Minibinder variants against a Brucellaceae glutathione S-transferase domain-containing protein

The starting design was a helical minibinder of 86 residues, set against a glutathione S-transferase domain-containing protein from Brucellaceae. None of these binders was made or assayed, and every structure and binding effect is a prediction.

Target sequence: MNNQPKSVRTADDDHYSKPGPDEETGGVTGALGEGLSASYAPEPALSKPVVYLKKGCPFCFKLRLAFLEAGMLDCIELIEFAEGTTEQAQIREKLSPVLEDLSFPAAEVERGKYMKGSDALIKYFLGQKGIKAEALPTLQAYIDGPFAQLVERVKND

Starting binder sequence: LKEFHREASALARSPGIPSEVLGLVFEAQDMAAQFKKFSKRVQMRLYRSHIRRARRLYRAFSSPADRDFARRAIRIFRKFYRRAAQ

Folding the sequences together gives this model.
Amino acid sequence: MNNQPKSVRTADDDHYSKPGPDEETGGVTGALGEGLSASYAPEPALSKPVVYLKKGCPFCFKLRLAFLEAGMLDCIELIEFAEGTTEQAQIREKLSPVLEDLSFPAAEVERGKYMKGSDALIKYFLGQKGIKAEALPTLQAYIDGPFAQLVERVKND
Amino acid sequence: LKEFHREASALARSPGIPSEVLGLVFEAQDMAAQFKKFSKRVQMRLYRSHIRRARRLYRAFSSPADRDFARRAIRIFRKFYRRAAQ
């Protein structure tokens, strides 16, 4: 049963767990220098970060809105699922081993690196573009408006 | 919260679990994690809401096996409702 990922398993300072200890990147041993790559068929297309969104979740919508307003939708693979579906179960089985207290949104933000939480993910992704969430007026209007109202309803319900 | 997620996941892995119970358990895990830092009162309300919904499922199911899954979900939610109250 070989479900351990390869050499990119390093710890980060985010709120997620990483499988396995590893050099940061590209640390493939066993290949003799470059000789092996002569017959190598590289490629697969570089994967985008993968973000998992639950339909109807206001935290997931917050993140989606941030991507839209920051112009990042083309850089992100969004996988959306409905509550109570087999797709949800499959996604939770995939992510539970690598994310403690799994909640959504959740993401594979880099190969082998997983994060969860809309605020943490917004900070991570917008930070890569040098964008502060506070500078995005549509996102702030959602956060201060319908999102805040929904959270208040849960707190007072 | 780790304990709730562990017990809820164990139920969710059960063969034959009805999709309605599965969805309820998964929603409860997500809500508990999302509102982890909120007050005891909010935590209790979340669990109480899920207890009511699981009881509704219990009453709606006709199969003894399906009713058993709803009852097991109720038991888990009530356990953690009581812990949040302490």

The binder's second helix ran through the middle of the interface. Its Phe26 and Gln29 lay against the target helix bearing Arg92, its Asp30 paired with target Lys54, and its Gln34 and Phe35 met target Phe59. On one side, the binder's N-terminal end rested on the target loop from Glu100 to Leu102. On the other, binder Phe38 and the third helix met the target's C-terminal end.

The first design changed binder Leu46 to Met in the third helix, where the leucine had only grazed target Val154. It was predicted to bind worse than the start, which remained the parent sequence, the best so far and the base for further swaps. The variant could not be placed reliably, but a longer, more flexible side chain may have fitted this spot less well.

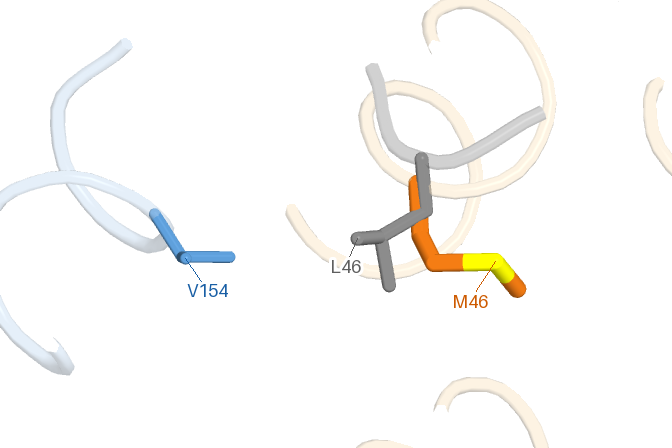
Binder Leu46 to Met near target Val154, with the old side chain in gray, the new one in orange and the target residue in blue. These views use one predicted model apiece and draw its polar contacts as dashes; a bond that most other predictions lack is treated as absent in the text.

In the second helix, binder Phe26 to Leu replaced a ring that lay across target Gln88, Ala89 and Arg92. The result was a far poorer predicted binder, with no dependable position on the target. Leucine is also hydrophobic, but it probably could not cover this helix surface as a broad, flat ring did.

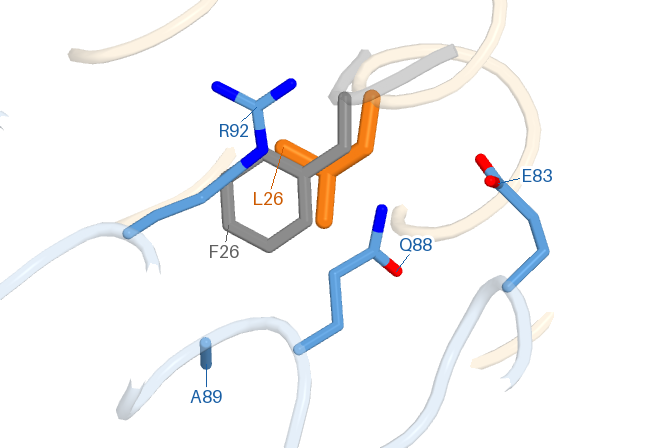
Binder Phe26 to Leu, with target Glu83, Gln88, Ala89 and Arg92.

Leu1 to His altered the binder's first residue, which had leaned on target Asp101. Predicted binding was much worse, and the arrangement of the complex became uncertain. The polar ring may have been a poor substitute for leucine's nonpolar contact with the loop.

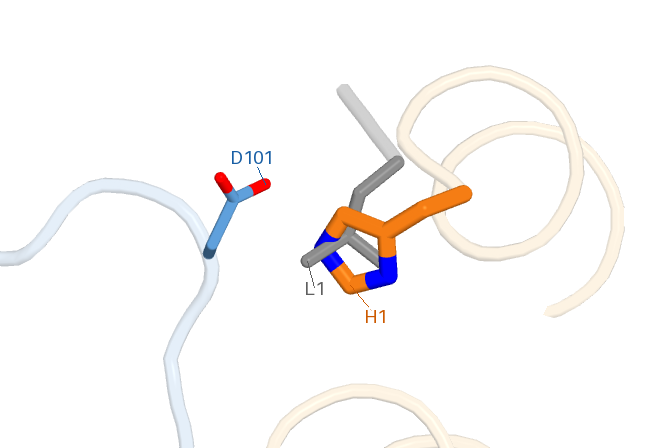
Binder Leu1 to His beside target Asp101.

Gly23 to Tyr put a large ring on the binder's second helix, where glycine had lightly brushed target Glu83 and Gly84. This swap was predicted to be very harmful. No trustworthy complex emerged, and a plausible reason was that the target loop passed too close to leave room for tyrosine.

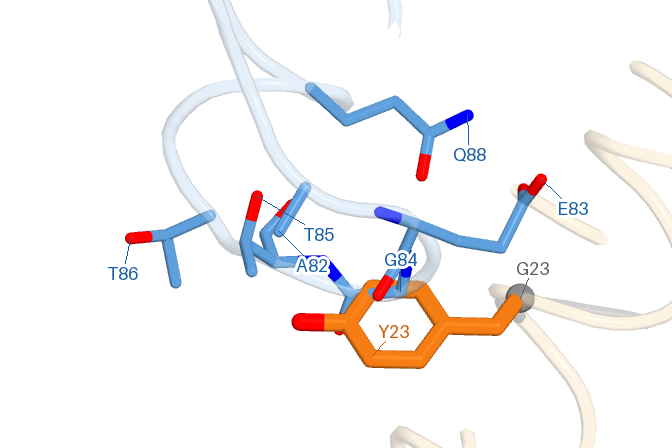
Binder Gly23 to Tyr, laid onto the parent's pose, with target Ala82 through Thr86 and Gln88.

Binder Leu46 to Ala cut the side chain that skimmed target Val154 down to a methyl group. The design was predicted to bind far worse and had no settled placement. With so little direct contact to lose, the cost may have come from weaker packing around the binder's third helix.

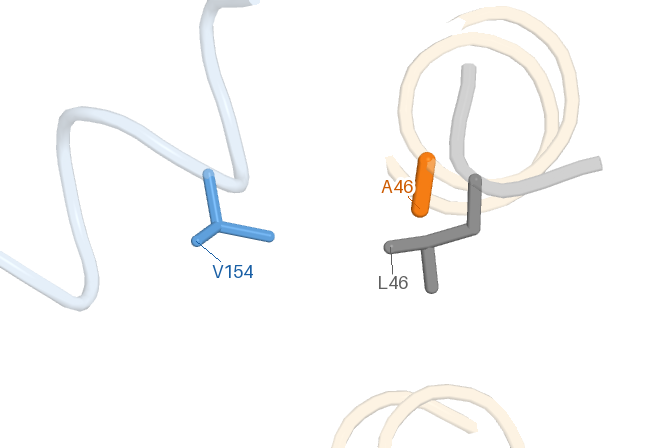
Binder Leu46 to Ala near target Val154.

Binder Leu46 to Val put a shorter, beta-branched residue at the same marginal contact with target Val154. This was a far better predicted binder, and it became the parent sequence. Val46 itself still hardly reached the target, but the binder shifted. Binder Met31 now lay against target Val154 and binder Arg52 formed a salt bridge with target Asp157, while binder Glu27 lost a backbone hydrogen bond with target Glu83. Valine may have been compact enough to allow this seating, unlike leucine or methionine, while keeping bulk that alanine lacked.

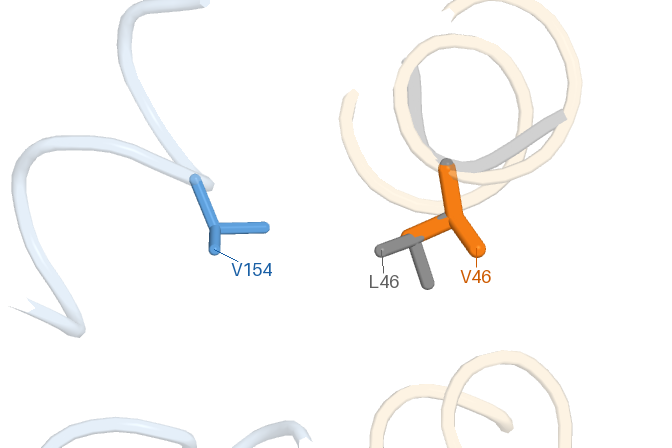
Binder Leu46 to Val near target Val154, with the old binder laid onto the new pose.

Phe35 to Glu, at the end of the binder's second helix, exchanged a ring resting on target Val154 for a carboxylate. Modelled binding fell sharply, and the binder could not be positioned with confidence. The swap probably removed a hydrophobic contact and left a charge against a nonpolar surface.

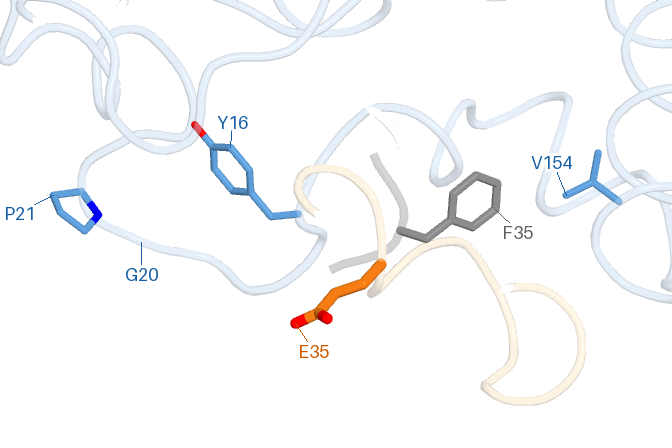
Binder Phe35 to Glu, with target Tyr16, Gly20, Pro21 and Val154.

Arg41 to Ala shortened a residue in the binder's third helix that had no lasting contact with the target. The swap was predicted to be helpful and joined Val46 in the parent sequence. Alanine made no steady contact either, so the interface did not explain the gain. Its preference for helices, or the removal of a charge from a very basic stretch, may have contributed.

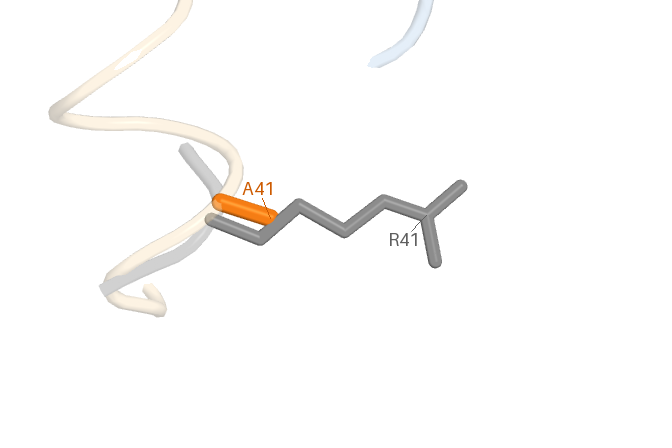
Binder Arg41 to Ala, with no target residue near enough to draw.

Arg83 to Glu reversed a charge in the binder's fourth helix, also at a position without a persistent target contact. This design was predicted to bind much worse, and its placement was unreliable. No lost contact accounted for that, though the reversal might have disturbed charge interactions within the binder.

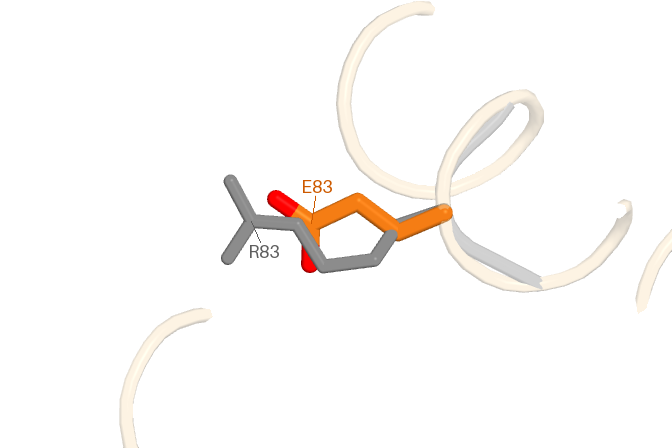
Binder Arg83 to Glu, laid onto the parent's pose, with no target residue in drawing range.

Binder Phe26 to Ser set a small hydroxyl-bearing side chain where the ring had covered target Gln88, Ala89 and Arg92. It gave a much poorer predicted binder with no well-defined complex. As with leucine, the loss of the broad aromatic face was the likely cause.

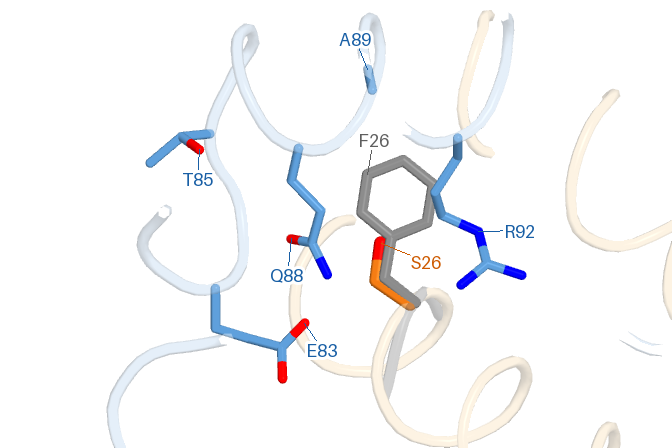
Binder Phe26 to Ser, laid onto the parent's pose, with target Glu83, Thr85, Gln88, Ala89 and Arg92.

One helical turn along, binder Gln29 to His replaced an amide side chain that both lay against target Arg92 and hydrogen-bonded to it. The swap was predicted to be strongly harmful. New contacts could not be assigned, but the stiffer histidine may have been unable to match glutamine's reach and bonding angle.

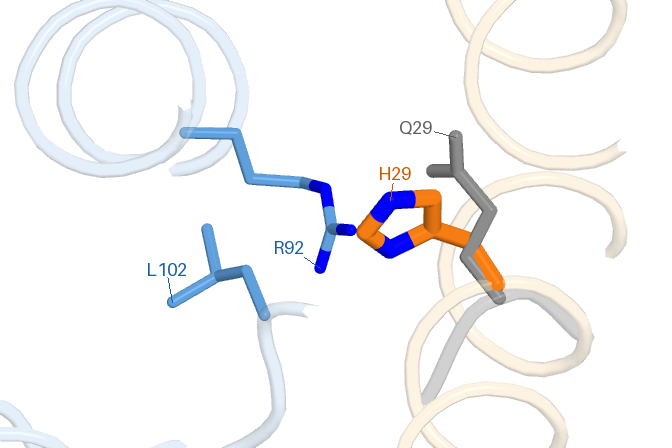
Binder Gln29 to His, laid onto the parent's pose, with target Arg92 and Leu102.

Ala33 to Phe enlarged a residue of the binder's second helix that sat against target Asp101 in the parent. Binding was predicted to be far worse, and no reliable fit was found. A space that suited a methyl group was probably too tight for a phenyl ring.

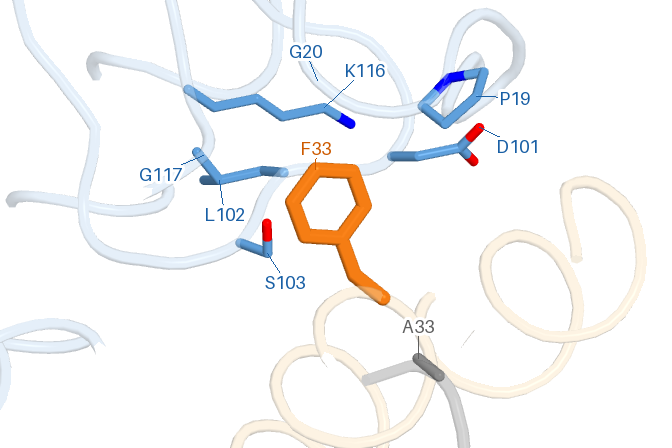
Binder Ala33 to Phe among target Pro19, Gly20, Asp101, Leu102, Ser103, Lys116 and Gly117.

In the third helix, binder Val42 to Tyr changed a side chain that nestled against target Lys155. The design was a far poorer predicted binder, with an uncertain position on the target. Tyrosine's bulk may have held the helix away from the target's C-terminal end.

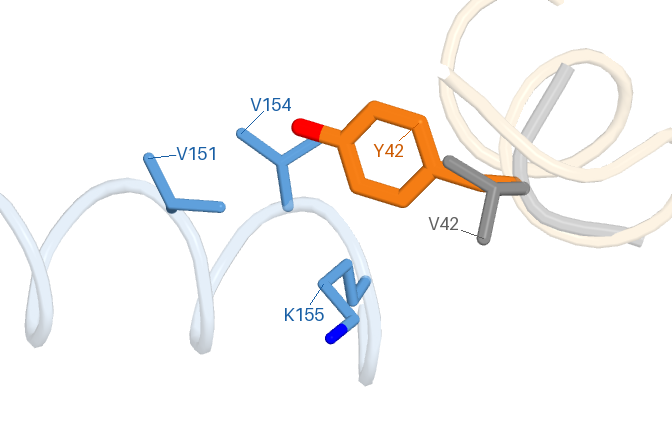
Binder Val42 to Tyr, laid onto the parent's pose, with target Val151, Val154 and Lys155.

Binder Phe26 to Thr offered a small, branched, polar residue in place of the ring on target Gln88, Ala89 and Arg92. Predicted binding dropped steeply, leaving no dependable model of the complex. Leucine, serine and threonine had all fared badly despite their different polarity, which suggested that the ring's size and shape mattered.

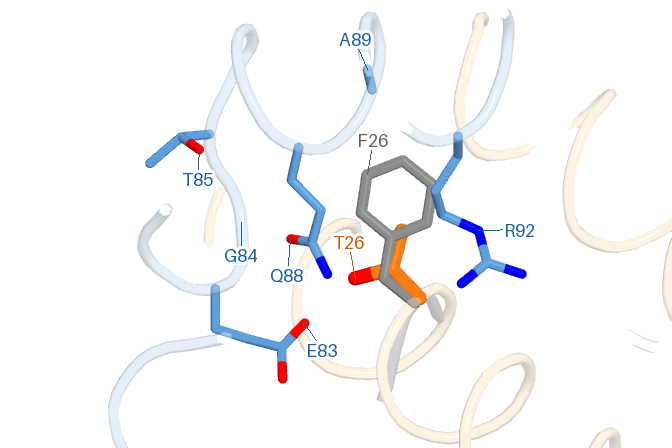
Binder Phe26 to Thr, laid onto the parent's pose, with target Glu83 through Thr85, Gln88, Ala89 and Arg92.

Glu27 to Ser removed a negative charge on the binder's second helix that lay close to the similarly charged target Glu83. The swap was predicted to be harmless but gave no clear gain, so the parent sequence kept its glutamate. Serine made a backbone hydrogen bond with target Glu83. That bond and the eased repulsion may have been offset by serine's weaker tendency to form a helix.

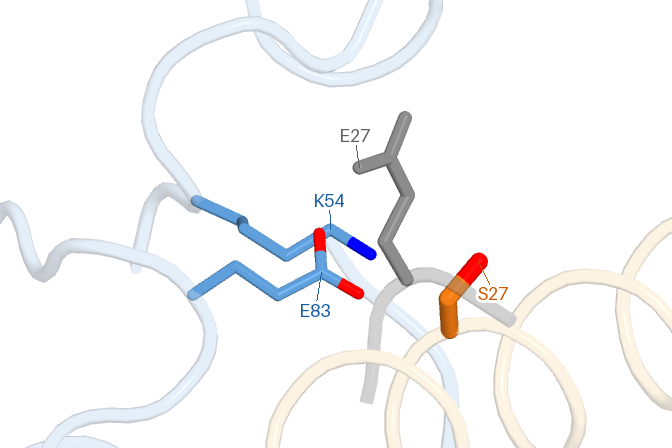
Binder Glu27 to Ser, with target Lys54 and Glu83.

Phe38 to Glu changed the loop between the binder's second and third helices, where the ring had rested along target Lys155. This design was predicted to bind better and became the parent sequence. Glutamate kept the contact with the lysine and added a salt bridge to it. It probably suited both parts of that side chain, the hydrocarbon stem and the charged tip.

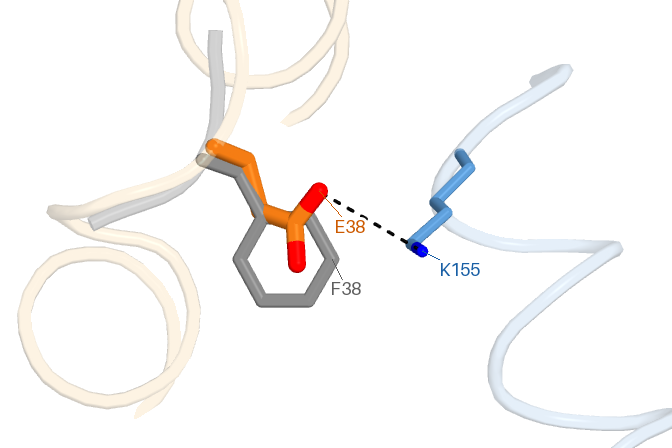
Binder Phe38 to Glu beside target Lys155.

Lys2 to Ile, in the binder's first helix, replaced a residue that lay alongside target Glu100 and formed a salt bridge with it. The outcome was a much poorer predicted binder. Isoleucine only grazed target Glu100, and the binder shifted. Binder Glu27 regained its backbone hydrogen bond with target Glu83, while binder Lys36 came near the like charge of target Lys116. The lost salt bridge was the likely cost, perhaps compounded by that repulsion.

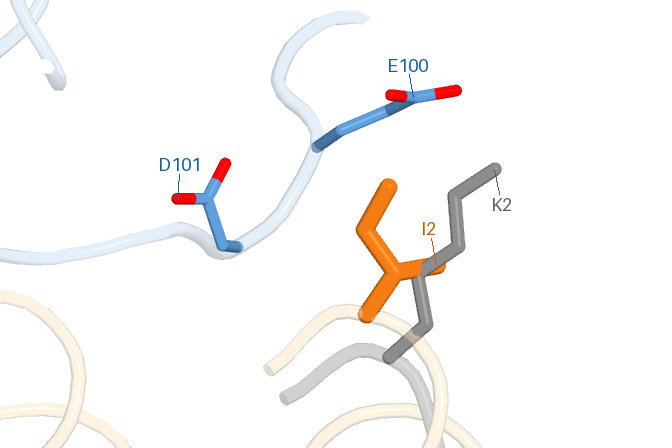
Binder Lys2 to Ile, with target Glu100 and Asp101.

Binder Lys2 to Tyr put an aromatic ring in place of the same partner of target Glu100. It was predicted to be very harmful, and the parent sequence was kept. Tyrosine lost the contact with target Glu100 and only brushed target Asp101, while binder Phe35 gained a contact with target Ala11. Both uncharged replacements pointed to a need for lysine's positive charge.

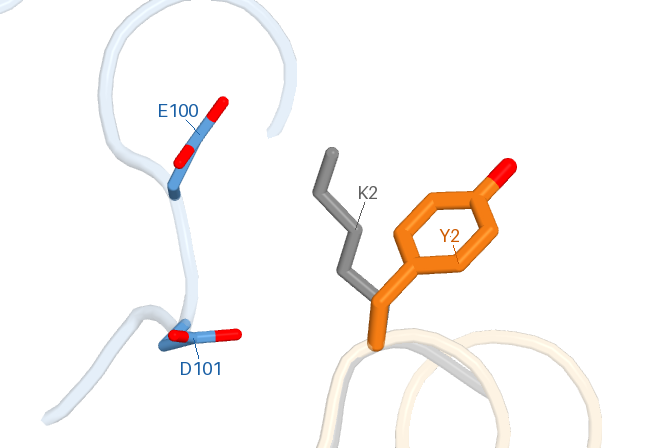
Binder Lys2 to Tyr, with target Glu100 and Asp101.

The best design overall carried Leu46 to Val, Arg41 to Ala and Phe38 to Glu. It was predicted to bind far better than the start, and its interface was modelled with confidence.

Final binder sequence: LKEFHREASALARSPGIPSEVLGLVFEAQDMAAQFKKESKAVQMRVYRSHIRRARRLYRAFSSPADRDFARRAIRIFRKFYRRAAQ

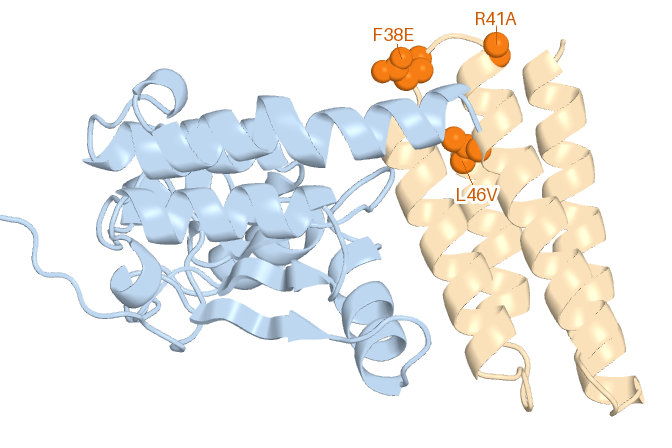
The whole final complex, with the target in pale blue, the binder in pale orange and the side chains that differ from the start as orange spheres.

At the centre of the interface, the predictions favored an aromatic binder Phe26 over target Gln88, Ala89 and Arg92, a hydrogen-bonding binder Gln29 at target Arg92, and a hydrophobic binder Phe35 against target Phe59 and Val154. At the edges they favored complementary charges, with binder Lys2 at target Glu100 and binder Glu38 at target Lys155, along with a nonpolar binder Leu1 on target Asp101. Binder Arg13, Asp30, Lys36 and Arg52 also formed salt bridges in the final model, but none was varied.

Elsewhere on the binder, the predictions favored small or compact residues at Gly23, Ala33 and Val42, and valine over both longer and shorter side chains at position 46. They argued against adding rings at positions 23, 33 and 42, shrinking Phe26, making Phe35 acidic or removing the charge of Lys2. They also preferred binder Ala41 and Arg83, neither in steady contact with the target, so positions away from the interface could not be assumed free to change.